A surface that sets exposed hydrophobic side chains beside positive charges and open backbone groups poses a mixed chemical problem: a binder has to cover the greasy parts without leaving the polar ones short of partners. The surface here belongs to the large ribosomal subunit protein eL30 from Euryarchaeota, and its partner is an 89-residue minibinder. Every structure and effect comes from a prediction model and its scoring, not from measurement.

The target sequence: MQIDLDKSLRSVMRTGKVLVGTRQAIKASKRGVAKLVIVASNCPGEVKKQIKESNVPVYEFPGMSVDLGPMCGKPFIVSALTILDAGESDIMALARGVQSA

The starting binder, which is the first running best: EPIEISAYLDGDDFVINLNGEELRMLYFSGRPPDEAPYYGEYEVNAILRYEDGIEYANVFVIDDETQKWRMFTFERDGDDFILIAVEEH

Here is the predicted structure of the unmutated complex.
């Protein structure tokens, strides 16, 4: 199964509930409200470790934080993005692809 | 919250002063740091851009709890950066 990540991200930003930031990614994961966390390739390892201490699916975006920001419609860098509600987006397909990780 | 902000280069460091607190990050043309520093509950990051031979820095102050943010645009003047615009989102 393939998705167009650029389209899916724009859709979830428009129609879903999404939080940017590494602190929110860790917090939402610990609270059990995060359905998917997307991390940039250069997301600090300690951040990924803390997120992975929860059972939340983690998708590693094949680009840097400077690339992930604009894909989320933000002019700043984004190291981690938390999906609380996918809305009309097919973004949750990424969660199914990371279960072996 | 009101923010008094200034910025300058100190060797390889890009230094941002926010309400009297200095934040330092490595300054590379076109490359942000791997981990943005924090001012209180705000994440702070910066992106360099060049336009018509003039270097600009966009400094972002981001409240990740509310998901609101401000962008401070600076124009480089030697080792100093001069604040020329503020946008709130």
């Amino acid at each position: 199964m393939q998705i167009d990540l650029d389209k899916s991200l724009r859709s979830v930003m428009r129609t879903g509930k999404v939080l940017v930031g590494t602190r929110q990614a860790i917090k939402a994961s610990k609270r059990g409200v995060a359905k998917l966390v997307i991390v940039a390739s250069n997301c600090p390892g300690e951040v990924k470790k803390q997120i992975k201490e929860s059972n939340v699916p983690v998708y590693e975006f094949p680009g840097m934080s400077v690339d992930l920001g604009p894909m989320c419609g933000k002019p700043f860098i984004v190291s981690a993005l938390t999906i609380l509600d996918a809305g009309e987006s097919d973004i949750m397909a990424l969660a199914r692809g990371v279960q072996s990780a | 919250e009101p923010i008094e902000i200034s910025a300058y280069l100190d060797g390889d460091d890009f230094v941002i002063n926010l309400n009297g607190e200095e934040l330092r990050m490595l300054y590379f043309s076109g490359r942000p740091p791997d981990e943005a520093p924090y001012y209180g509950e705000y994440e702070v990051n910066a992106i360099l851009r060049y336009e018509d031979g003039i270097e600009y820095a966009n400094v972002f102050v981001i409240d990740d709890e509310t998901q609101k943010w401000r962008m401070f645009t600076f124009e480089r003047d030697g080792d100093d950066f001069i604040l020329i615009a503020v946008e709130e989102h």

The first design changes phenylalanine 60 to methionine in the binder's sixth strand, where the ring rests against the target's Pro75 and Phe76. Predicted affinity decreases. Met60 reaches Phe76 but not Pro75, and the binder's Tyr38 loses its hydrogen bond to the target's Thr22. A flexible chain probably covers these two rings less well than a flat aromatic face.

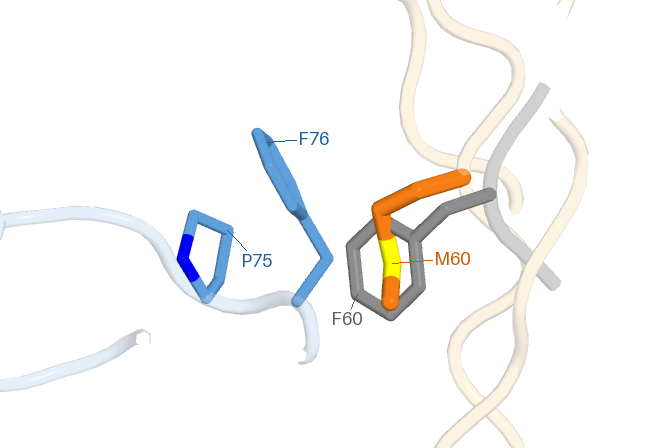
Phenylalanine 60 to methionine beside Pro75 and Phe76, with the old side chain gray, the new one orange and target residues blue. Here and below, any dashes link polar atoms that lie close in one sampled model; the discussion ignores those that don't recur across predictions.

Back on the starting binder, the next edit is asparagine 45 to isoleucine, at a fifth-strand position lying against the target's Ile77. Computed binding goes down. Ile45 touches Phe76 as well as Ile77, but the bond from binder Tyr38 to Thr22 again disappears. Extra hydrophobic contact here apparently does not pay for what it disturbs.

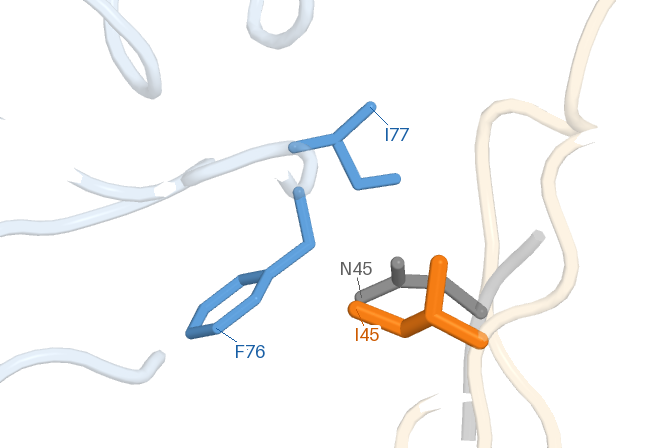
Asparagine 45 to isoleucine, with the target's Phe76 and Ile77.

Four edits now come together: phenylalanine 28 to valine, aspartate 34 to glutamate and alanine 36 to threonine in loop positions, and isoleucine 47 to valine in strand five. Phe28 and Ala36 have no lasting target contact, Asp34 grazes the target's Asn42, Pro44 and Ser79, and Ile47 sits against its Phe76 and Ile77. The combination is predicted to strengthen binding and becomes the running best. Glu34 hydrogen-bonds to Asn42, plausibly thanks to its extra methylene, and Thr36 meets Ile77. Val28 stays clear, Val47 only skims Pro75 and Phe76, and the bond to the target's Thr22 is lost. The new loop contacts may outweigh these losses, though no edit can be credited alone.

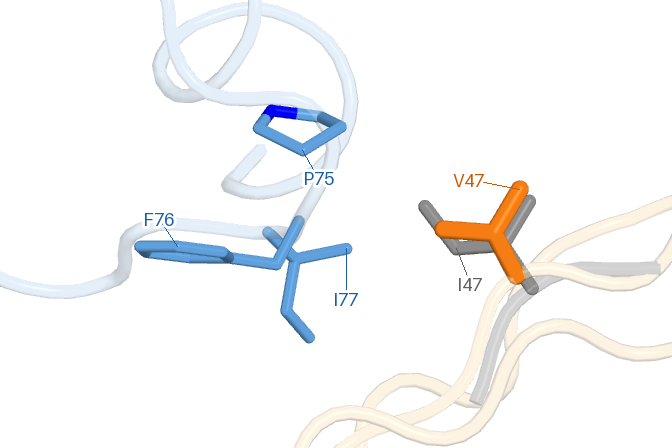
Isoleucine 47 to valine, with the target's Pro75, Phe76 and Ile77.

On that background come proline 32 to phenylalanine, glutamate 34 to histidine, glutamate 35 to valine and isoleucine 62 to valine. In the loop, Pro32 contacts the target's Val66 and Ile77, Glu34 bonds to Asn42 and Glu35 brushes Ile77; in strand six, Ile62 contacts Phe76. This design is inferior by the score. The Phe32 backbone now bonds to Asn42, His34 lies against Ile77, Val35 is out of contact and Val62 keeps Phe76. The binder's Asn45 loses a hydrogen bond to the Ile77 backbone, suggesting that the rebuilt loop unsettles its neighbours.

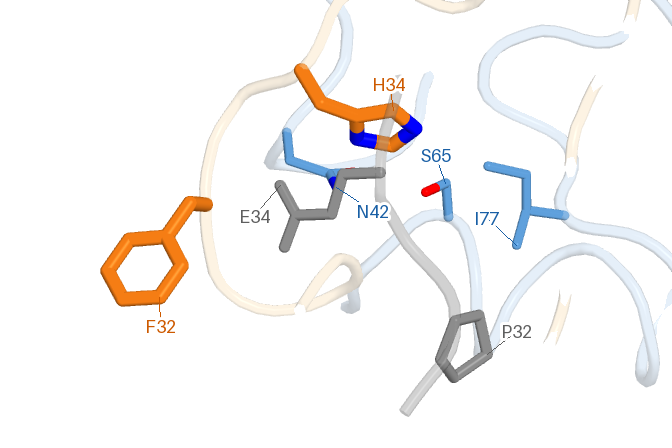
Glutamate 34 to histidine and proline 32 to phenylalanine near the target's Asn42, Ser65 and Ile77, with the old binder overlaid on the new pose.

The next design changes proline 32 to threonine, proline 33 to isoleucine, threonine 36 to glutamate and tyrosine 38 to glutamate. The three loop residues touch the target's Ile77, Pro33 only faintly, and Pro32 also meets Val66; Tyr38, in strand four, lies along the target's Arg23. Predicted affinity decreases. Glu36 adds a hydrogen bond to Ser79 and Glu38 a salt bridge to Arg23, while Thr32 keeps only Val66 and Ile33 stays marginal. The new polar pairs may not repay the cost of stripping water from charged groups.

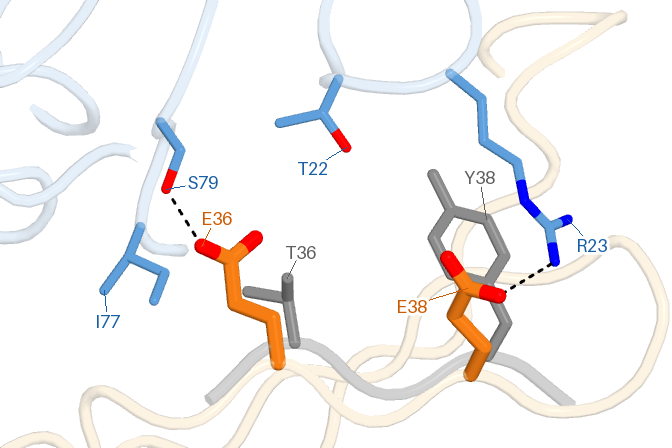
Threonine 36 and tyrosine 38 each to glutamate, with the target's Thr22, Arg23, Ile77 and Ser79.

Proline 33 to leucine is then combined with asparagine 45 to glutamate and tryptophan 69 to alanine. Pro33 grazes the target's Ile77, Asn45 bonds to that residue's backbone, and Trp69 in strand seven covers Pro75 and Phe76. Computed binding goes down sharply. The model cannot place the binder reliably, so no new contacts can be read. Removing a large ring and replacing a hydrogen-bond donor with a carboxylate are both plausible causes.

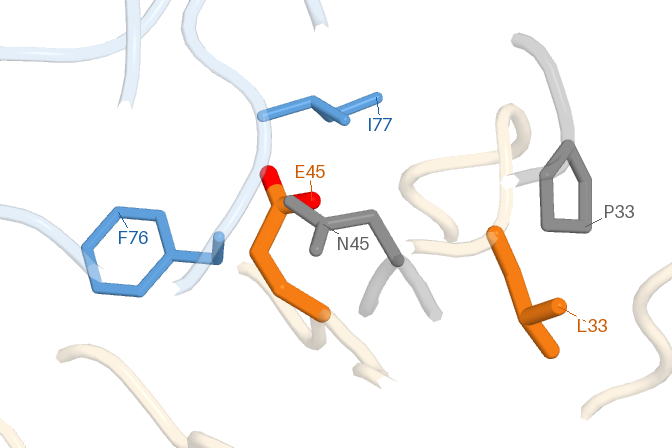
Asparagine 45 to glutamate and proline 33 to leucine, with the target's Phe76 and Ile77.

Another design changes tyrosine 38 to serine, isoleucine 62 to lysine, glutamine 67 to tryptophan and tryptophan 69 to valine. Tyr38 contacts the target's Arg23, Ile62 its Phe76, and Trp69 its Pro75 and Phe76, while Gln67 in strand seven touches Leu19 and bonds to the Val20 backbone. The set is predicted to weaken binding greatly. Again the docked arrangement is too uncertain to interpret, perhaps because so many contacts are altered at once.

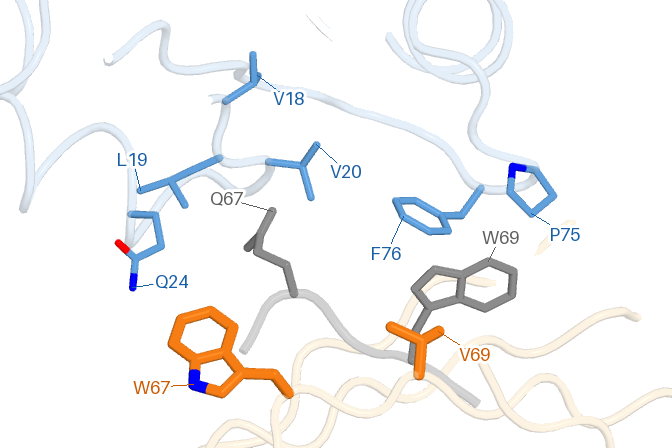
Glutamine 67 to tryptophan and tryptophan 69 to valine, overlaid on the earlier design's pose near the target's Leu19, Val20, Pro75 and Phe76.

Next are arginine 31 to glutamine and proline 33 to alanine in the loop, with tyrosine 42 to phenylalanine and valine 47 to isoleucine in strand five. Only Pro33 and Val47 reach the target, lightly, along Pro75 to Ile77. By the score, the result is inferior. Ile47 regains Phe76 and Ile77, Gln31 brushes Val66, and the other two make no regular contact. However, binder Pro32 leaves Val66 and binder Asn45 loses its bond to Ile77, so the closer fit in one place may cost contacts nearby.

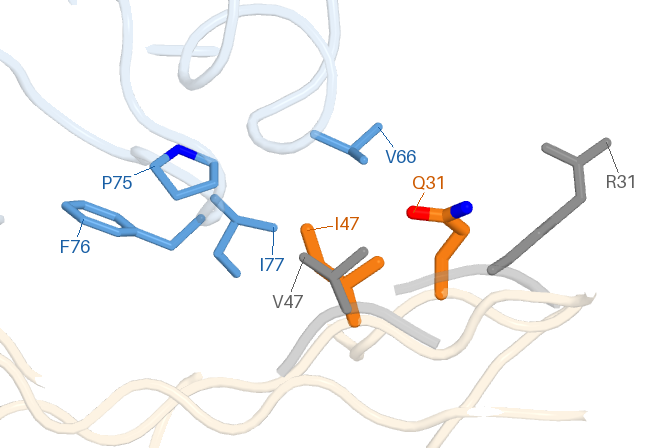
Valine 47 to isoleucine and arginine 31 to glutamine, with the target's Val66, Pro75, Phe76 and Ile77.

Leucine 18 to tyrosine and histidine 89 to glutamine, both at strand positions off the interface, accompany glutamate 34 to aspartate and tyrosine 38 to glutamate, whose target partners are Asn42 and Arg23. Predicted affinity decreases steeply. The shorter Asp34 no longer bonds to Asn42, while Glu38 forms a salt bridge with Arg23. Lost reach and a lost ring could both matter, as could effects on the fold from Tyr18 and Gln89, which remain off the target.

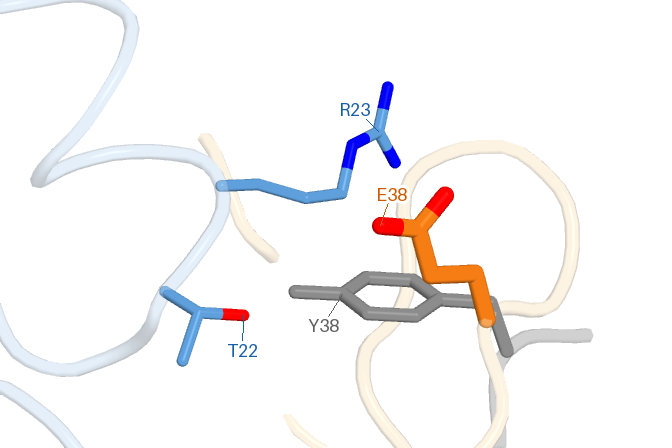
Tyrosine 38 to glutamate, with the target's Thr22 and Arg23.

The following design changes phenylalanine 14 to leucine in strand two, tyrosine 38 to proline and tyrosine 42 to phenylalanine. Of these, only Tyr38 contacts the target, at Arg23. The design is far inferior by the score. Pro38 hardly reaches Arg23 and binder Thr36 leaves Ile77, although the binder's Glu43 and Asp64 gain polar contacts with Thr22 and Arg23. Proline lacks a backbone NH and may distort the fourth strand.

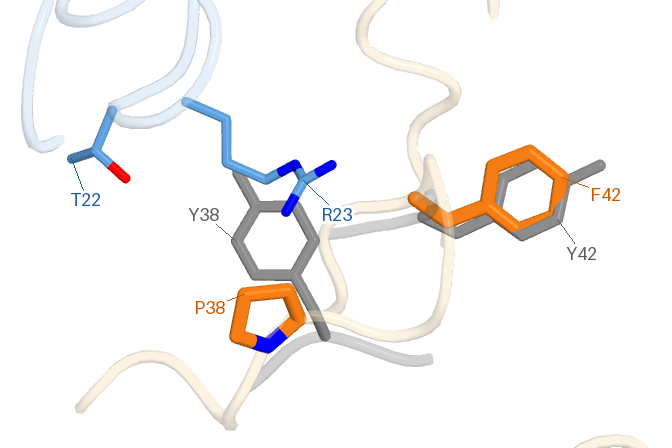
Tyrosine 38 to proline and tyrosine 42 to phenylalanine, with the target's Thr22 and Arg23.

Then come tyrosine 38 to aspartate, phenylalanine 60 to tyrosine, glutamine 67 to asparagine and glutamate 87 to serine. Tyr38 meets the target's Arg23, Phe60 its Pro75 and Phe76, and Gln67 its Leu19 and Val20; Glu87 in strand eight has no target partner. Computed binding goes down a long way. Tyr60 preserves the ring contacts, but Asp38 only grazes Arg23 and Asn67 only grazes Val20. Both are probably too short, and a new salt bridge from binder Glu41 to Arg23 does not compensate.

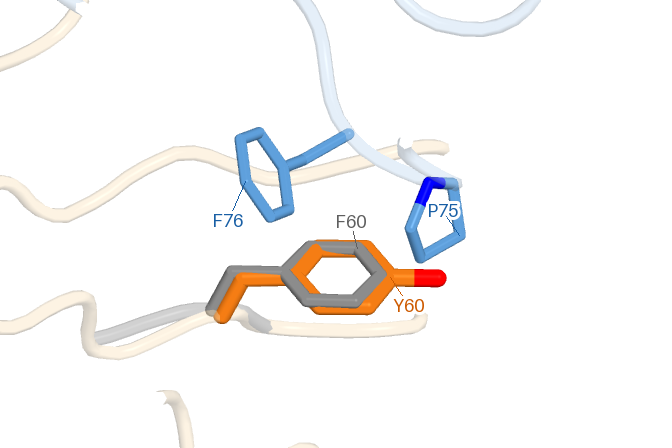
Phenylalanine 60 to tyrosine, with the target's Pro75 and Phe76.

A single edit, proline 32 to serine, alters the loop residue resting on the target's Val66 and Ile77. Predicted affinity increases, and the serine joins the running best. Ser32 retains just a faint touch on Val66, so contacts do not explain the gain. Perhaps a small, less constrained residue lets the loop settle; the bulkier phenylalanine and threonine came with other edits and offer no clean comparison.

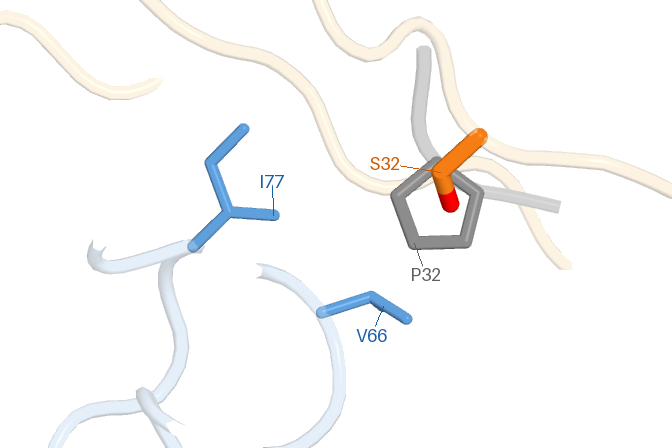
Proline 32 to serine, with the target's Val66 and Ile77.

Proline 37 to histidine, aspartate 63 to histidine and arginine 70 to tyrosine follow, in strands four, six and seven. None of the old residues holds a target contact. This design is superior by the score and becomes the running best. The new side chains do not engage the target either, but binder Tyr38 regains its bond to Thr22, binder Tyr42 bonds through its backbone to Arg23, and binder Glu43 settles against Gly21. Meanwhile the binder's Thr36 and Asp64 stop leaning on Ile77 and Gln24. The benefit looks indirect, possibly a shift in how the strands meet the target, and cannot be assigned to one edit.

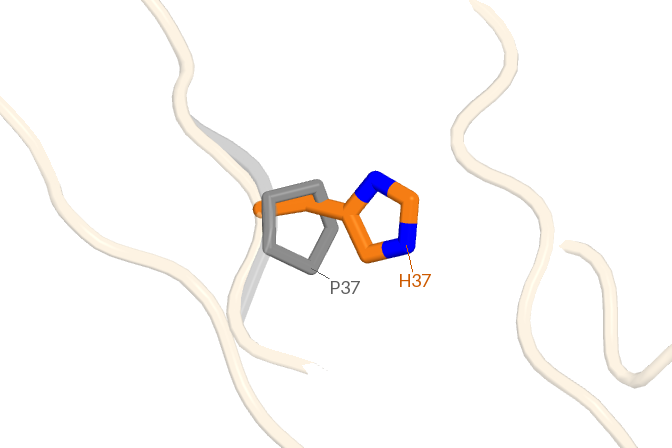
Proline 37 to histidine, with no target residue near enough to draw.

Arginine 49 to tyrosine changes another position without a regular target contact, in strand five. Computed binding goes down. Tyr49 finds no partner either, and the contacts leave the result unexplained.

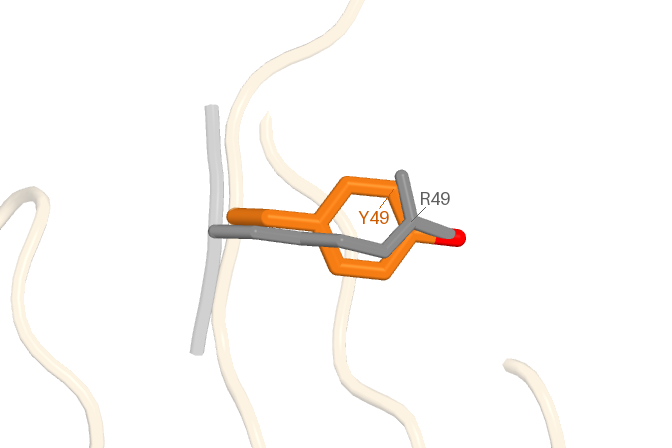
Arginine 49 to tyrosine, with no target residue near enough to draw.

The next design changes tyrosine 38 to aspartate, asparagine 45 to glutamine, phenylalanine 60 to tyrosine and tryptophan 69 to tyrosine. Tyr38 engages the target's Thr22 and Arg23, Asn45 its Ile77, and the other two its Pro75 and Phe76. Together they are predicted to weaken binding severely. Gln45 and both new tyrosines keep their predecessors' partners, and Asp38 forms a salt bridge with Arg23. But position 38 loses Thr22, the binder's Gly40 and Tyr42 lose backbone bonds to Arg23, and its Glu43 leaves Gly21, which points to damage on the polar side of the interface.

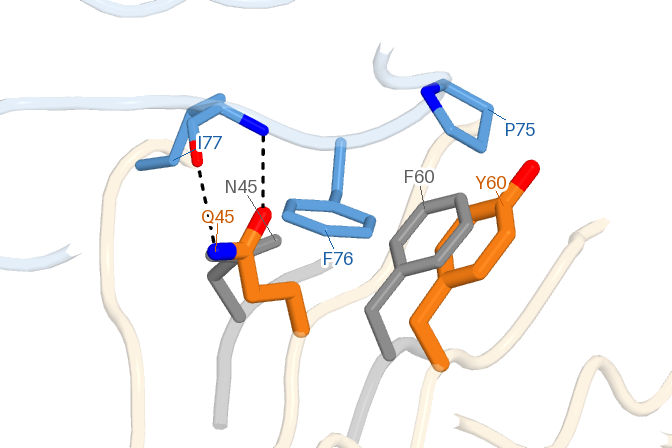
Asparagine 45 to glutamine and phenylalanine 60 to tyrosine, with the target's Pro75, Phe76 and Ile77.

Glycine 30 to histidine is tried with tyrosine 38 to proline, tyrosine 42 to phenylalanine and valine 47 to isoleucine. Gly30 sits in a loop clear of the target, Tyr38 contacts the target's Thr22 and Arg23, the Tyr42 backbone bonds to Arg23, and Val47 skims Pro75 to Ile77. Predicted affinity decreases. His30 stays clear, Ile47 remains marginal, and Phe42 keeps the backbone bond, which needs no hydroxyl. Pro38 nearly disengages, and binder Glu43 trades its Gly21 contact and a Thr22 bond for a salt bridge to Arg23, apparently a poor exchange.

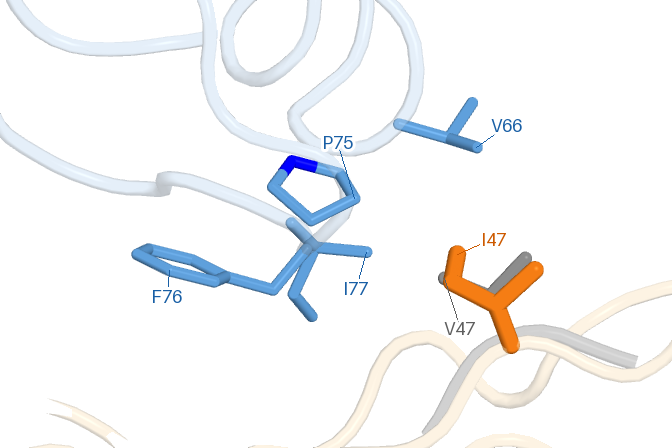
Valine 47 to isoleucine, with the target's Val66, Pro75, Phe76 and Ile77.

Isoleucine 62 to lysine now appears alone, at a position against the target's Phe76. The design is inferior by the score. Lys62 keeps Phe76, touches Val20 and bonds to its backbone, but binder Glu43 loses Gly21 and its bond to the Arg23 backbone. Placing a charge among hydrophobic groups probably costs more than the new bond returns.

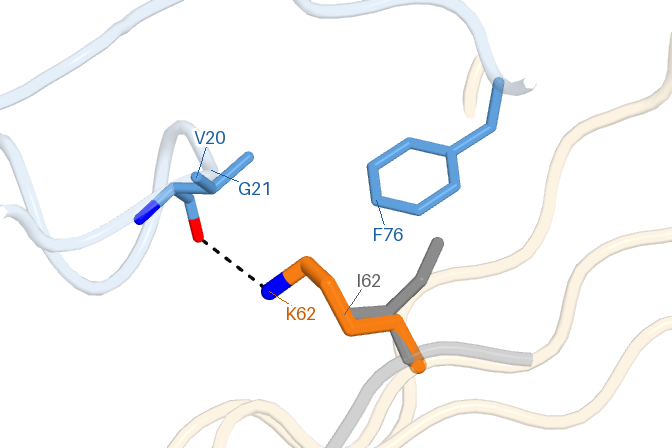
Isoleucine 62 to lysine, with the target's Val20, Gly21 and Phe76.

Another combination is glutamate 34 to tyrosine, tyrosine 38 to glutamate, asparagine 45 to glutamine and tryptophan 69 to tyrosine. The first three old residues hydrogen-bond to the target's Asn42, Thr22 and Ile77 respectively, and Trp69 covers Pro75 and Phe76. Computed binding goes down markedly. Gln45 and Tyr69 retain those partners, but Tyr34 moves to Val66, Glu38 pairs with Arg23 without holding Thr22, and binder Glu43 releases Gly21 and Thr22. The lost hydrogen bonds are a likely cause.

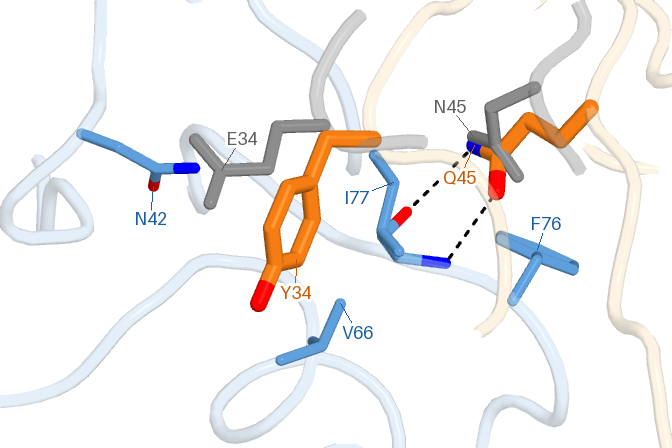
Asparagine 45 to glutamine and glutamate 34 to tyrosine, with the target's Asn42, Val66, Phe76 and Ile77.

Tyrosine 38 to aspartate and asparagine 45 to glutamine are also combined with glutamine 67 to glycine. Tyr38 holds the target's Thr22 and Arg23, Asn45 its Ile77, and Gln67 its Leu19 and Val20. Predicted affinity decreases greatly. Asp38 makes the Arg23 salt bridge and Gln45 keeps the Ile77 bond, but Gly67 has no side chain to reach across. The binder's Glu34, Tyr42 and Glu43 also lose contacts while its Thr36 regains Ile77, suggesting a broad shift of the interface.

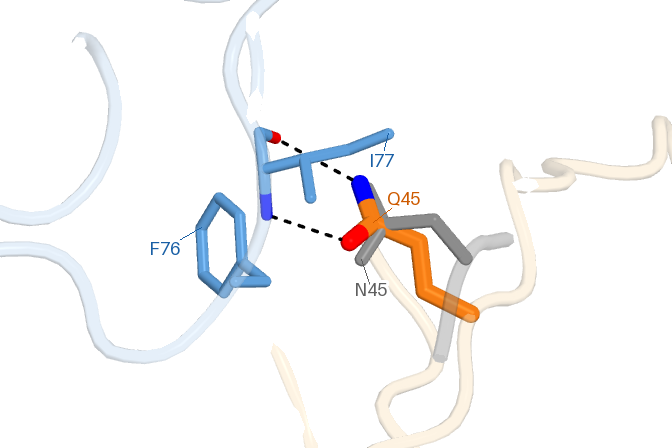
Asparagine 45 to glutamine, with the target's Phe76 and Ile77.

The best design overall therefore carries Val28, Ser32, Glu34, Thr36, His37, Val47, His63 and Tyr70. It is far superior to the start by the score, and its interface is predicted with confidence.

Its sequence: EPIEISAYLDGDDFVINLNGEELRMLYVSGRSPEETHYYGEYEVNAVLRYEDGIEYANVFVIHDETQKWYMFTFERDGDDFILIAVEEH

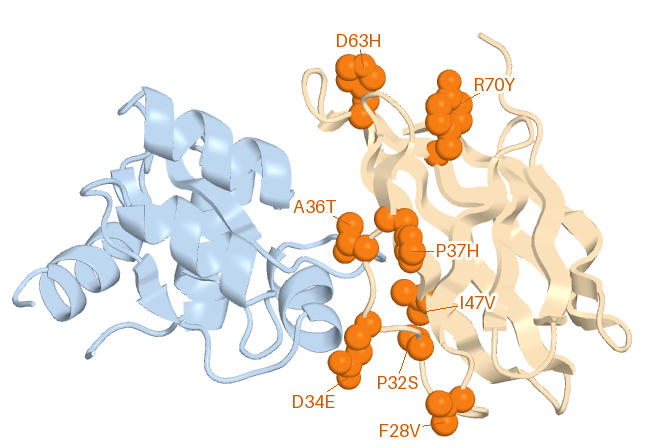
The whole final complex, with the target pale blue, the binder pale orange and side chains that differ from the start as orange spheres.

The predictions favor a binder that covers the target's Pro75 and Phe76 with aromatic rings at positions 60 and 69 and an uncharged, hydrophobic side chain at 62. Single edits support this at 60 and 62, whereas the case for Trp69 rests on combinations. Around that patch they favor polar side chains of suitable reach: Asn45 for the target's Ile77 backbone, Gln67 for its Val20 backbone and Glu34 for its Asn42. Along the target's Gly21 to Arg23, the preferred arrangement uses the binder's Tyr38, Glu43 and the backbone of Gly40 and Tyr42, while its acidic Asp64 and Glu65 pair with Arg23 and Lys27 and bond to Gln24. Serine is preferred to proline at binder position 32, and residues outside the interface can matter too.

The predictions disfavor methionine at binder position 60, isoleucine at 45, lysine at 62 and tyrosine at 49. They also disfavor every design that shortens Glu34 or Gln67 or replaces Tyr38, even with an acid that pairs with the target's Arg23, although those edits never appear alone. On this surface, a new contact is not expected to help if it disrupts the network of hydrogen bonds around it.